A phenylalanine sits on a strand of our target, a CdiI C-terminal domain-containing protein, offering its ring to a nanobody. Nothing here is measured in a lab: the structures are computed, and each effect is judged by how a prediction model rates the interface.

Here is the target: MSTAHWQPQDYRNSWALALRELLAAEVVDSCLVTSITEPAMSNFISCWPLYRRGEKVHVQEALIFLDVLEVPFDEHRPWLSVRPRRTVSEDGLAISEWVTSVGDVREFARTLGTAEGGEVDDGLREDLRG

And here is our starting nanobody: QVQLQESGGGLVQPGGSLRLSCAASGSTLRPAAMGWYRQVPGKERELVATIQSNGYLSFADSARGRFTISRGNAKNTVYLQMNNLKPEDTAVYYCWSLYRLGDFFDTWGQGTQVTVSS

Predicted starting complex, target first:
């Protein structure tokens, strides 16, 4: 019996919305949810925060811990739970990130509109890493 | 399987400090995150602090500014420095470690009692 909360199509639909948010303004934060399980079975969500600054998109990997959110997590607008971009944590640790372009993001968003499979997460990482 | 060994709990007066330690053993996987939760009898376990492999930190509001979290050199050990302790910090503190092998899986320590009492 699967404990998965989202099916592959749910991830693709969420990513399409997240990329539309990212492309709507030259300075905006979004995220791609990469793992979400039943709320009763998990206290966190895994995602790739996307930080757009003009033509650059900075990409991080993060967990969102549900228990410390001031506003409940909104599965339809996951970017509302993304923290502001930082490259150094509050306690001085470096936060790793990768950089891609808005052009690469537009092309990827176009392929989401024509794809129906759910097994492209590894390919997505390579695409976004450029 | 992964086992977590906690230490550092005890009895302390208000305003005091404690340092909790947790070491993971039994696996060569590097944690995606490690951290601390606490539980007061009759209540649900709550997050205190976590550190992710990328250095990203999360704190409950009650811990922010008083507690710090760090990893040891081997990256399979996590520390919680608790300063300016208050009676409401009294709880069992559990180490938590998260791994990814395809799916995520986690494990919990046995818990260590922290009691803040005058």
């Amino acid at each position: 019996m699967s404990t998965a909360h989202w099916q592959p199509q749910d991830y693709r639909n969420s990513w399409a919305l997240a990329l539309r948010e990212l492309l709507a303004a030259e300075v905006v934060d979004s995220c791609l949810v990469t793992s979400i399980t039943e709320p009763a079975m998990s206290n966190f969500i895994s995602c790739w925060p996307l930080y757009r600054r003009g033509e650059k998109v900075h990409v991080q990997e993060a967990l969102i811990f549900l228990d410390v959110l001031e506003v409940p997590f909104d599965e339809h607008r996951p970017w509302l739970s993304v923290r502001p971009r930082r490259t150094v944590s509050e306690d001085g640790l470096a936060i790793s990130e990768w950089v891609t372009s808005v052009g690469d993001v537009r092309e990827f968003a176009r392929t989401l509109g024509t794809a129906e499979g759910g097994e492209v997460d590894d390919g997505l990482r390579e695409d976004l890493r450029g | 399987q992964v086992q977590l060994q906690e230490s550092g709990g005890g009895l302390v007066q208000p305003g005091g400090s404690l340092r909790l330690s947790c070491a993971a053993s039994g696996s060569t996987l590097r944690p995606a995150a490690m951290g601390w939760y606490r539980q007061v009898p009759g209540k649900e376990r709550e997050l205190v602090a976590t550190i992710q492999s990328n250095g990203y930190l999360s704190f409950a509001d009650s811990a922010r500014g008083r507690f710090t979290i760090s990893r040891g050199n081997a990256k399979n050990t996590v520390y919680l420095q608790m300063n300016n302790l208050k009676p409401e910090d009294t709880a069992v503190y559990y180490c938590w470690s998260l791994y990814r092998l395809g799916d995520f899986f986690d494990t919990w320590g046995q818990g260590t009692q922290v009691t803040v009492s005058s």

We number straight along each chain, with no antibody scheme. That phenylalanine is target F65, and the nanobody surrounds it with L47, T50 and W96. CDR2 runs along target E61 and L63 toward a loop arginine, R83, while CDR3 covers target F44. Each variant is built on the best design so far, the incumbent, and compared with it.

## Variant 1: I51Y

We begin in CDR2 with I51Y, which comes out level in the prediction. Neither isoleucine nor tyrosine keeps a steady hold on the target, and binder L47 loses touch with target V68. The start remains the incumbent.

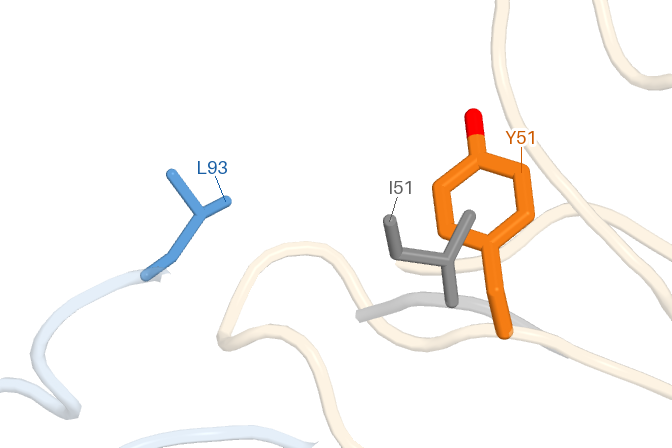
I51Y near target L93, with the old side chain gray, the new one orange and the target blue. These views use one predicted model apiece and draw its polar contacts as dashes; the text counts only contacts that most of the models share.

## Variant 2: T50W

Next door, T50W comes out behind. Tryptophan rests against target F65, as threonine does, and binder L47 again loses target V68. Perhaps the space beside F65 is too tight for so large a ring. We keep threonine.

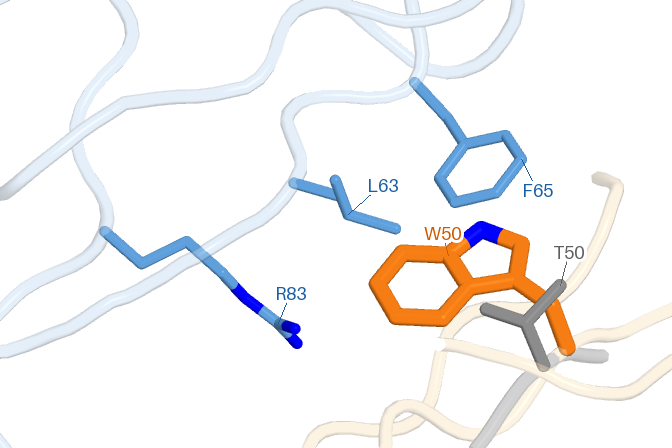
T50W with target L63, F65 and R83.

## Variant 3: Q52E

The prediction puts Q52E, also in CDR2, ahead. Glutamate preserves glutamine's contact with target L63 and the hydrogen bond to its backbone, and adds a salt bridge to target R83. Adding a complementary charge with little change in shape probably explains the gain. Elsewhere, binder L47 reaches target D67 and binder S58 reaches F65, although binder L57 loses its backbone hydrogen bond to R83. This is our new incumbent.

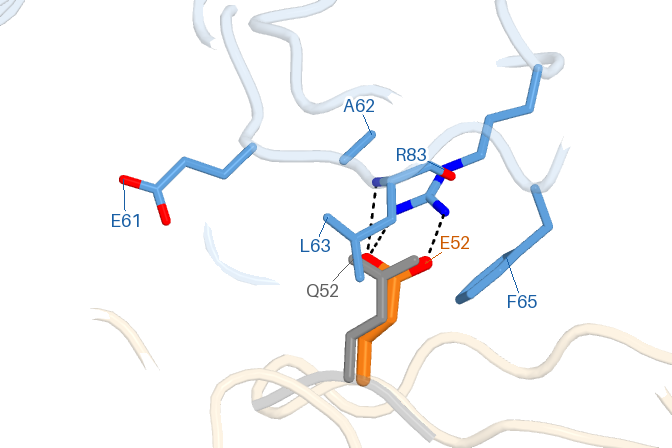
Q52E with target L63, F65 and R83.

## Variant 4: I51L

I51L falls behind, so isoleucine stays. Neither isomer touches the target steadily, and the contacts don't explain the loss.

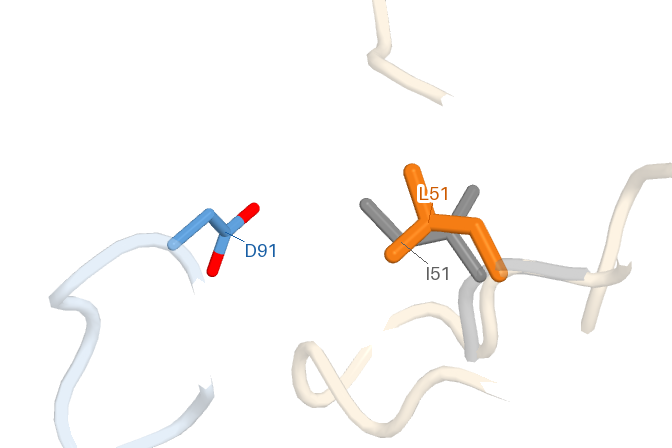
I51L near target D91.

## Variant 5: Y56G

Further along CDR2, Y56G comes out behind. Tyrosine lies against target R83, whereas glycine hardly reaches it. Binder S58 gains a hydrogen bond to R83, but binder L98 loses target L63. Removing the ring probably leaves a gap and loosens the loop.

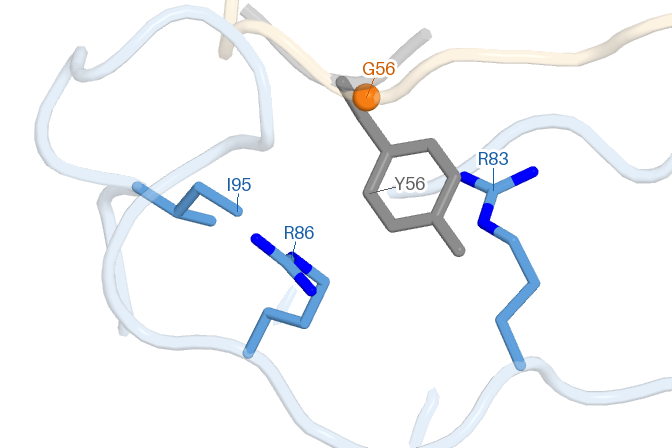
Y56G with target R83, R86 and I95.

## Variant 6: F59R and D106E

Now take F59R in CDR2 with D106E in CDR3: the prediction is a tie. F59 only brushes target V68 and E90, while arginine forms a salt bridge with E90. Binder position 106 goes from no steady contact to grazing target N43 and F44. So a new salt bridge doesn't guarantee progress, and the incumbent stands.

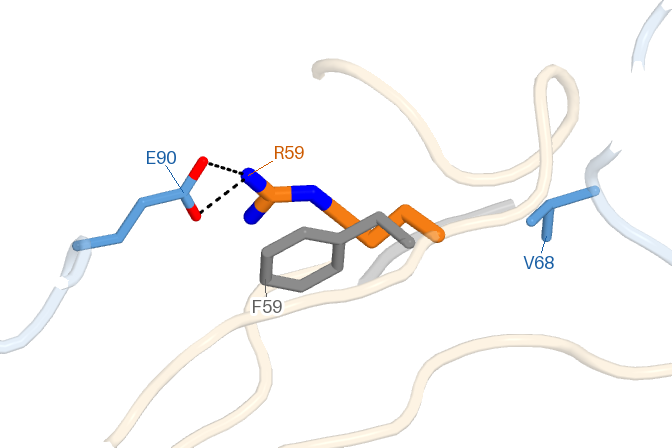
F59R with target V68 and E90.

## Variant 7: A33V and E52I

Pairing A33V in CDR1 with E52I lands far behind. The model cannot place this nanobody reliably, so we have only the old contacts to read. A33 just skims target L63, but E52 supplies a hydrogen bond and a salt bridge that isoleucine's side chain cannot make. That is a plausible cause, though we can't separate the mutations.

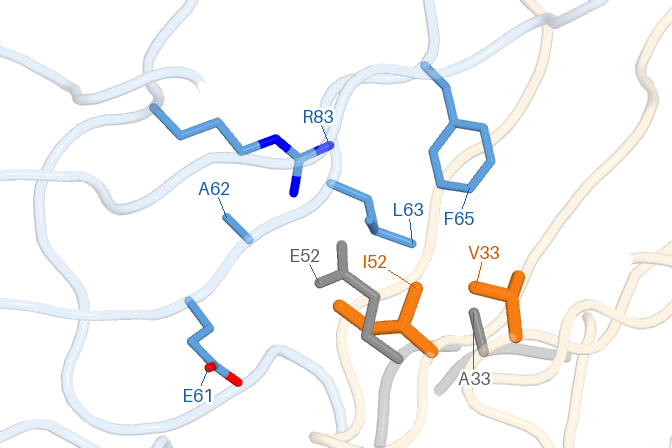
E52I and A33V with target L63, F65 and R83.

## Variant 8: Y56G and L98Q

Y56G with L98Q in CDR3 also comes out far behind, with no trustworthy placement. In the incumbent, Y56 meets target R83, and L98 nestles against target F44 and L63. Since Y56G alone costs less, putting a polar amide on that hydrophobic patch probably adds to the damage.

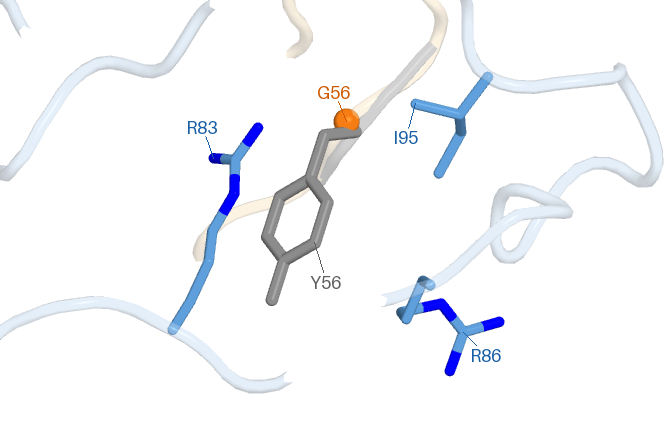
Y56G laid onto the earlier design's pose, with target R83, R86 and I95.

## Variant 9: Y56R and F59R

Two arginines, Y56R and F59R, come out ahead. R56 trades tyrosine's packing against target R83 for a hydrogen bond to target Q60 and contact with A62 and I95, despite R83's like charge nearby. R59 forms salt bridges with target E90 and D91, and binder L57 regains its backbone bond to R83.

Arginine offers both a long nonpolar stem and a charged tip, which seems to suit these surfaces. Neither mutation is tested alone, so we credit the pair and carry both forward.

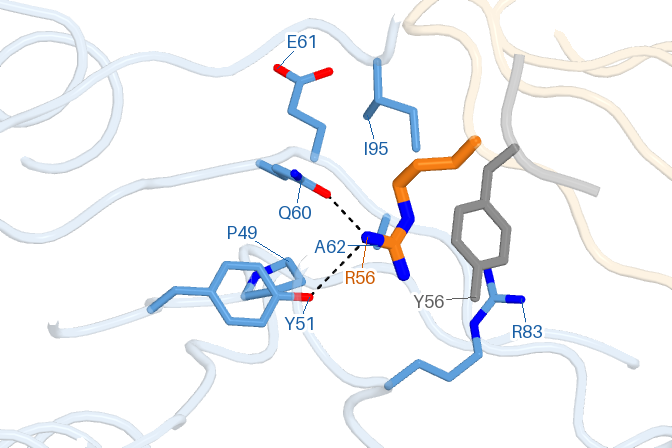
Y56R with target Q60, A62, R83 and I95.

## Variant 10: I51L and G55L

With I51L and G55L, the design slips behind. Both CDR2 positions previously only graze the target; now L51 meets target D91, and L55 meets target E61 and L63. But the pose shifts: binder R56 gains backbone bonds to that strand, while binder E52 loses its grip on it. The added bulk may displace a better arrangement.

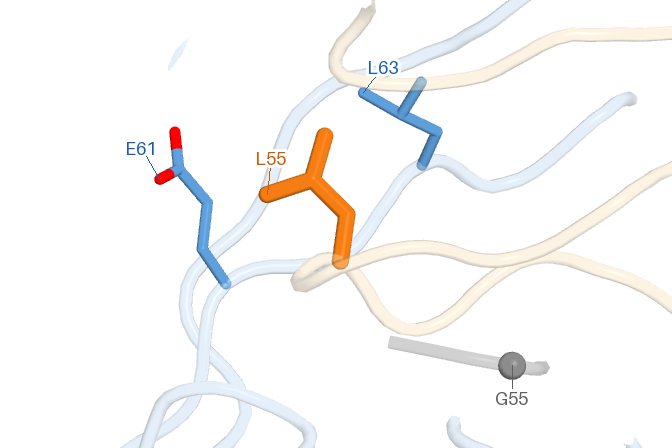
G55L with target E61 and L63, the old binder laid onto the new pose.

## Variant 11: N54H and L57Y

N54H and L57Y, both in CDR2, finish far behind. Histidine keeps the backbone pairing with target S96 and still hydrogen-bonds to target E61, but asparagine's bond to the E61 backbone is gone. Tyrosine repeats leucine's contacts with target R83, S89 and D91. Such modest differences don't account for so large a drop.

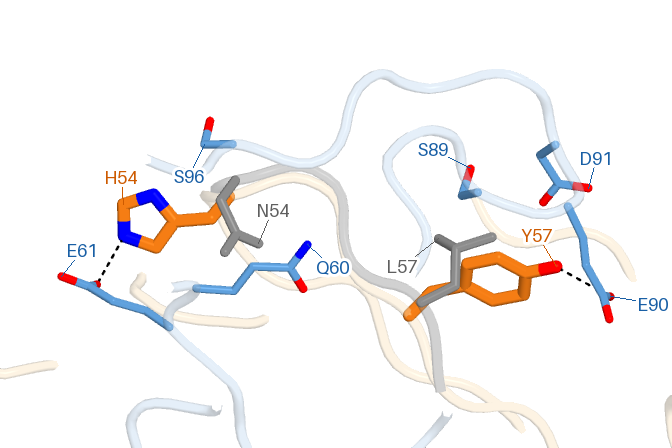
N54H and L57Y with target E61, S89, D91 and S96.

## Variant 12: T50V and I51L

T50V together with I51L moves ahead in the prediction. Valine swaps threonine's hydroxyl for a methyl, plausibly a better neighbour for target F65. L51 settles against target L93, which isoleucine only brushes, while binder L57 releases target S89 and D91. Remember that I51L alone falls behind on an earlier incumbent, so either valine carries the gain or leucine depends on its surroundings. Both join the incumbent.

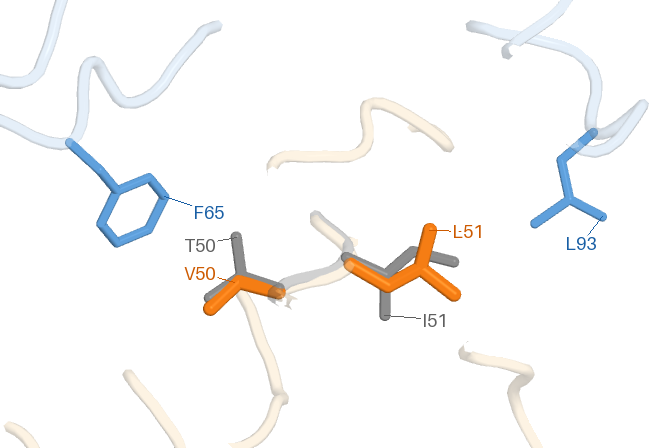
T50V and I51L with target F65 and L93.

## Variant 13: R56Y and S58N

R56Y with S58N comes out behind. Tyrosine leans on target R83 and I95 but gives up Q60 and A62; asparagine touches target F65, as serine does. Binder E52 recovers an R83 salt bridge that the incumbent lacks, while binder L57 loses its backbone bond there. The missing Q60 bond may matter, though S58N could contribute.

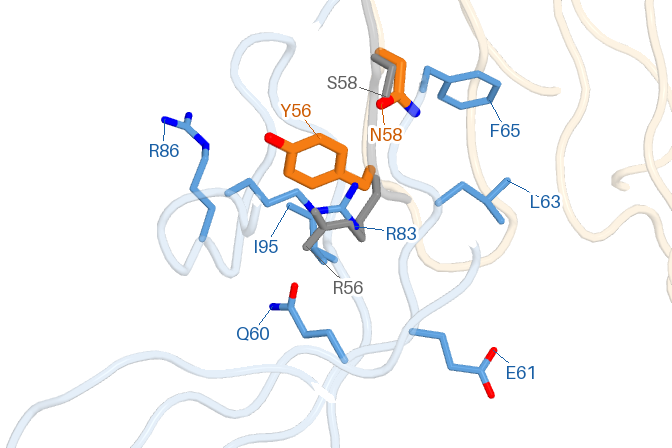
R56Y and S58N with target Q60, F65, R83 and I95.

## Variant 14: L51V and R56L

The combination of L51V and R56L trails the incumbent. The shorter valine loses target L93. Leucine at 56 retains target A62 and I95 but cannot hydrogen-bond to Q60. Either loss could be responsible.

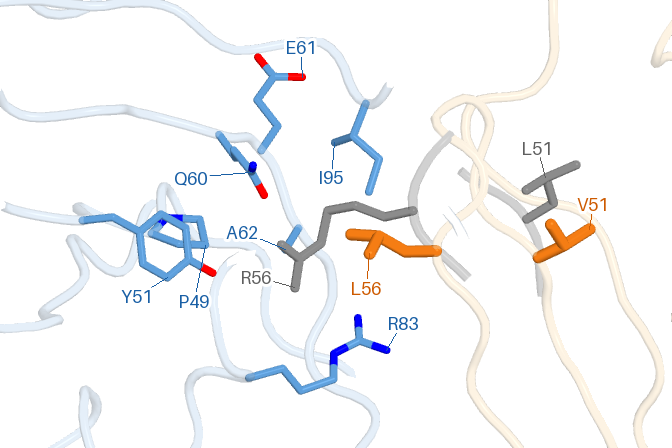
R56L and L51V with target Q60, A62 and I95.

## Variant 15: L57V and F104V

L57V with F104V in CDR3 draws level, and neither is kept. V57 preserves the backbone bond to target R83. F104 covers target S35, F44 and S46, whereas valine merely grazes S35. Gains elsewhere may compensate, including a salt bridge from binder R100 to target E61.

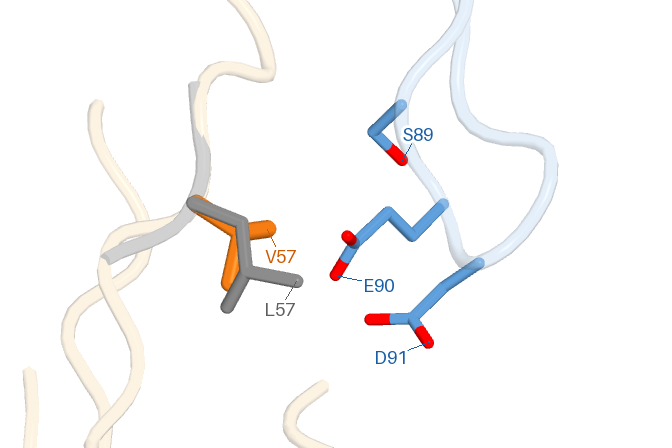
L57V with target S89, E90 and D91.

## What this target wants

Our best design is variant 12, carrying T50V, I51L, Q52E, Y56R and F59R. It comes out far ahead of the start in the prediction, with a confidently modelled interface.

Here is its sequence: QVQLQESGGGLVQPGGSLRLSCAASGSTLRPAAMGWYRQVPGKERELVAVLESNGRLSRADSARGRFTISRGNAKNTVYLQMNNLKPEDTAVYYCWSLYRLGDFFDTWGQGTQVTVSS

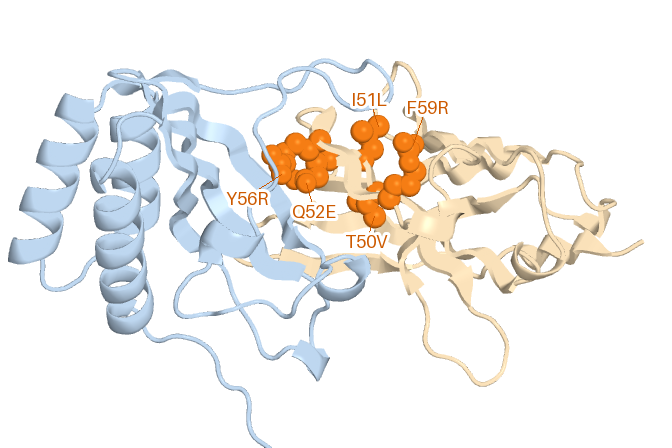
The final complex, target pale blue and binder pale orange, with side chains that differ from the start as orange spheres.

So what do the predictions favor? Chiefly, a well-fitted CDR2. They favor a compact hydrophobic residue at 50 against target F65, paired with leucine at 51 against target L93. Glutamate at 52, bonding to the target's L63 backbone, is the one gain isolated by a single mutation. Arginines at 56 and 59 are favored together, the first reaching target Q60, the second the acidic E90 and D91. Asparagine at 54 is worth keeping, though it is only changed as part of a pair.

Around that core, binder L47, W96 and L98 cover the target's hydrophobic F44, L63 and F65, while binder positions 57 and 104 tolerate valine together. The predictions discourage a bulky ring at 50 and glycine at 56 and, on the weaker evidence of paired mutations, bulk at 55, a hydrophobic residue at 52 and a polar one at 98.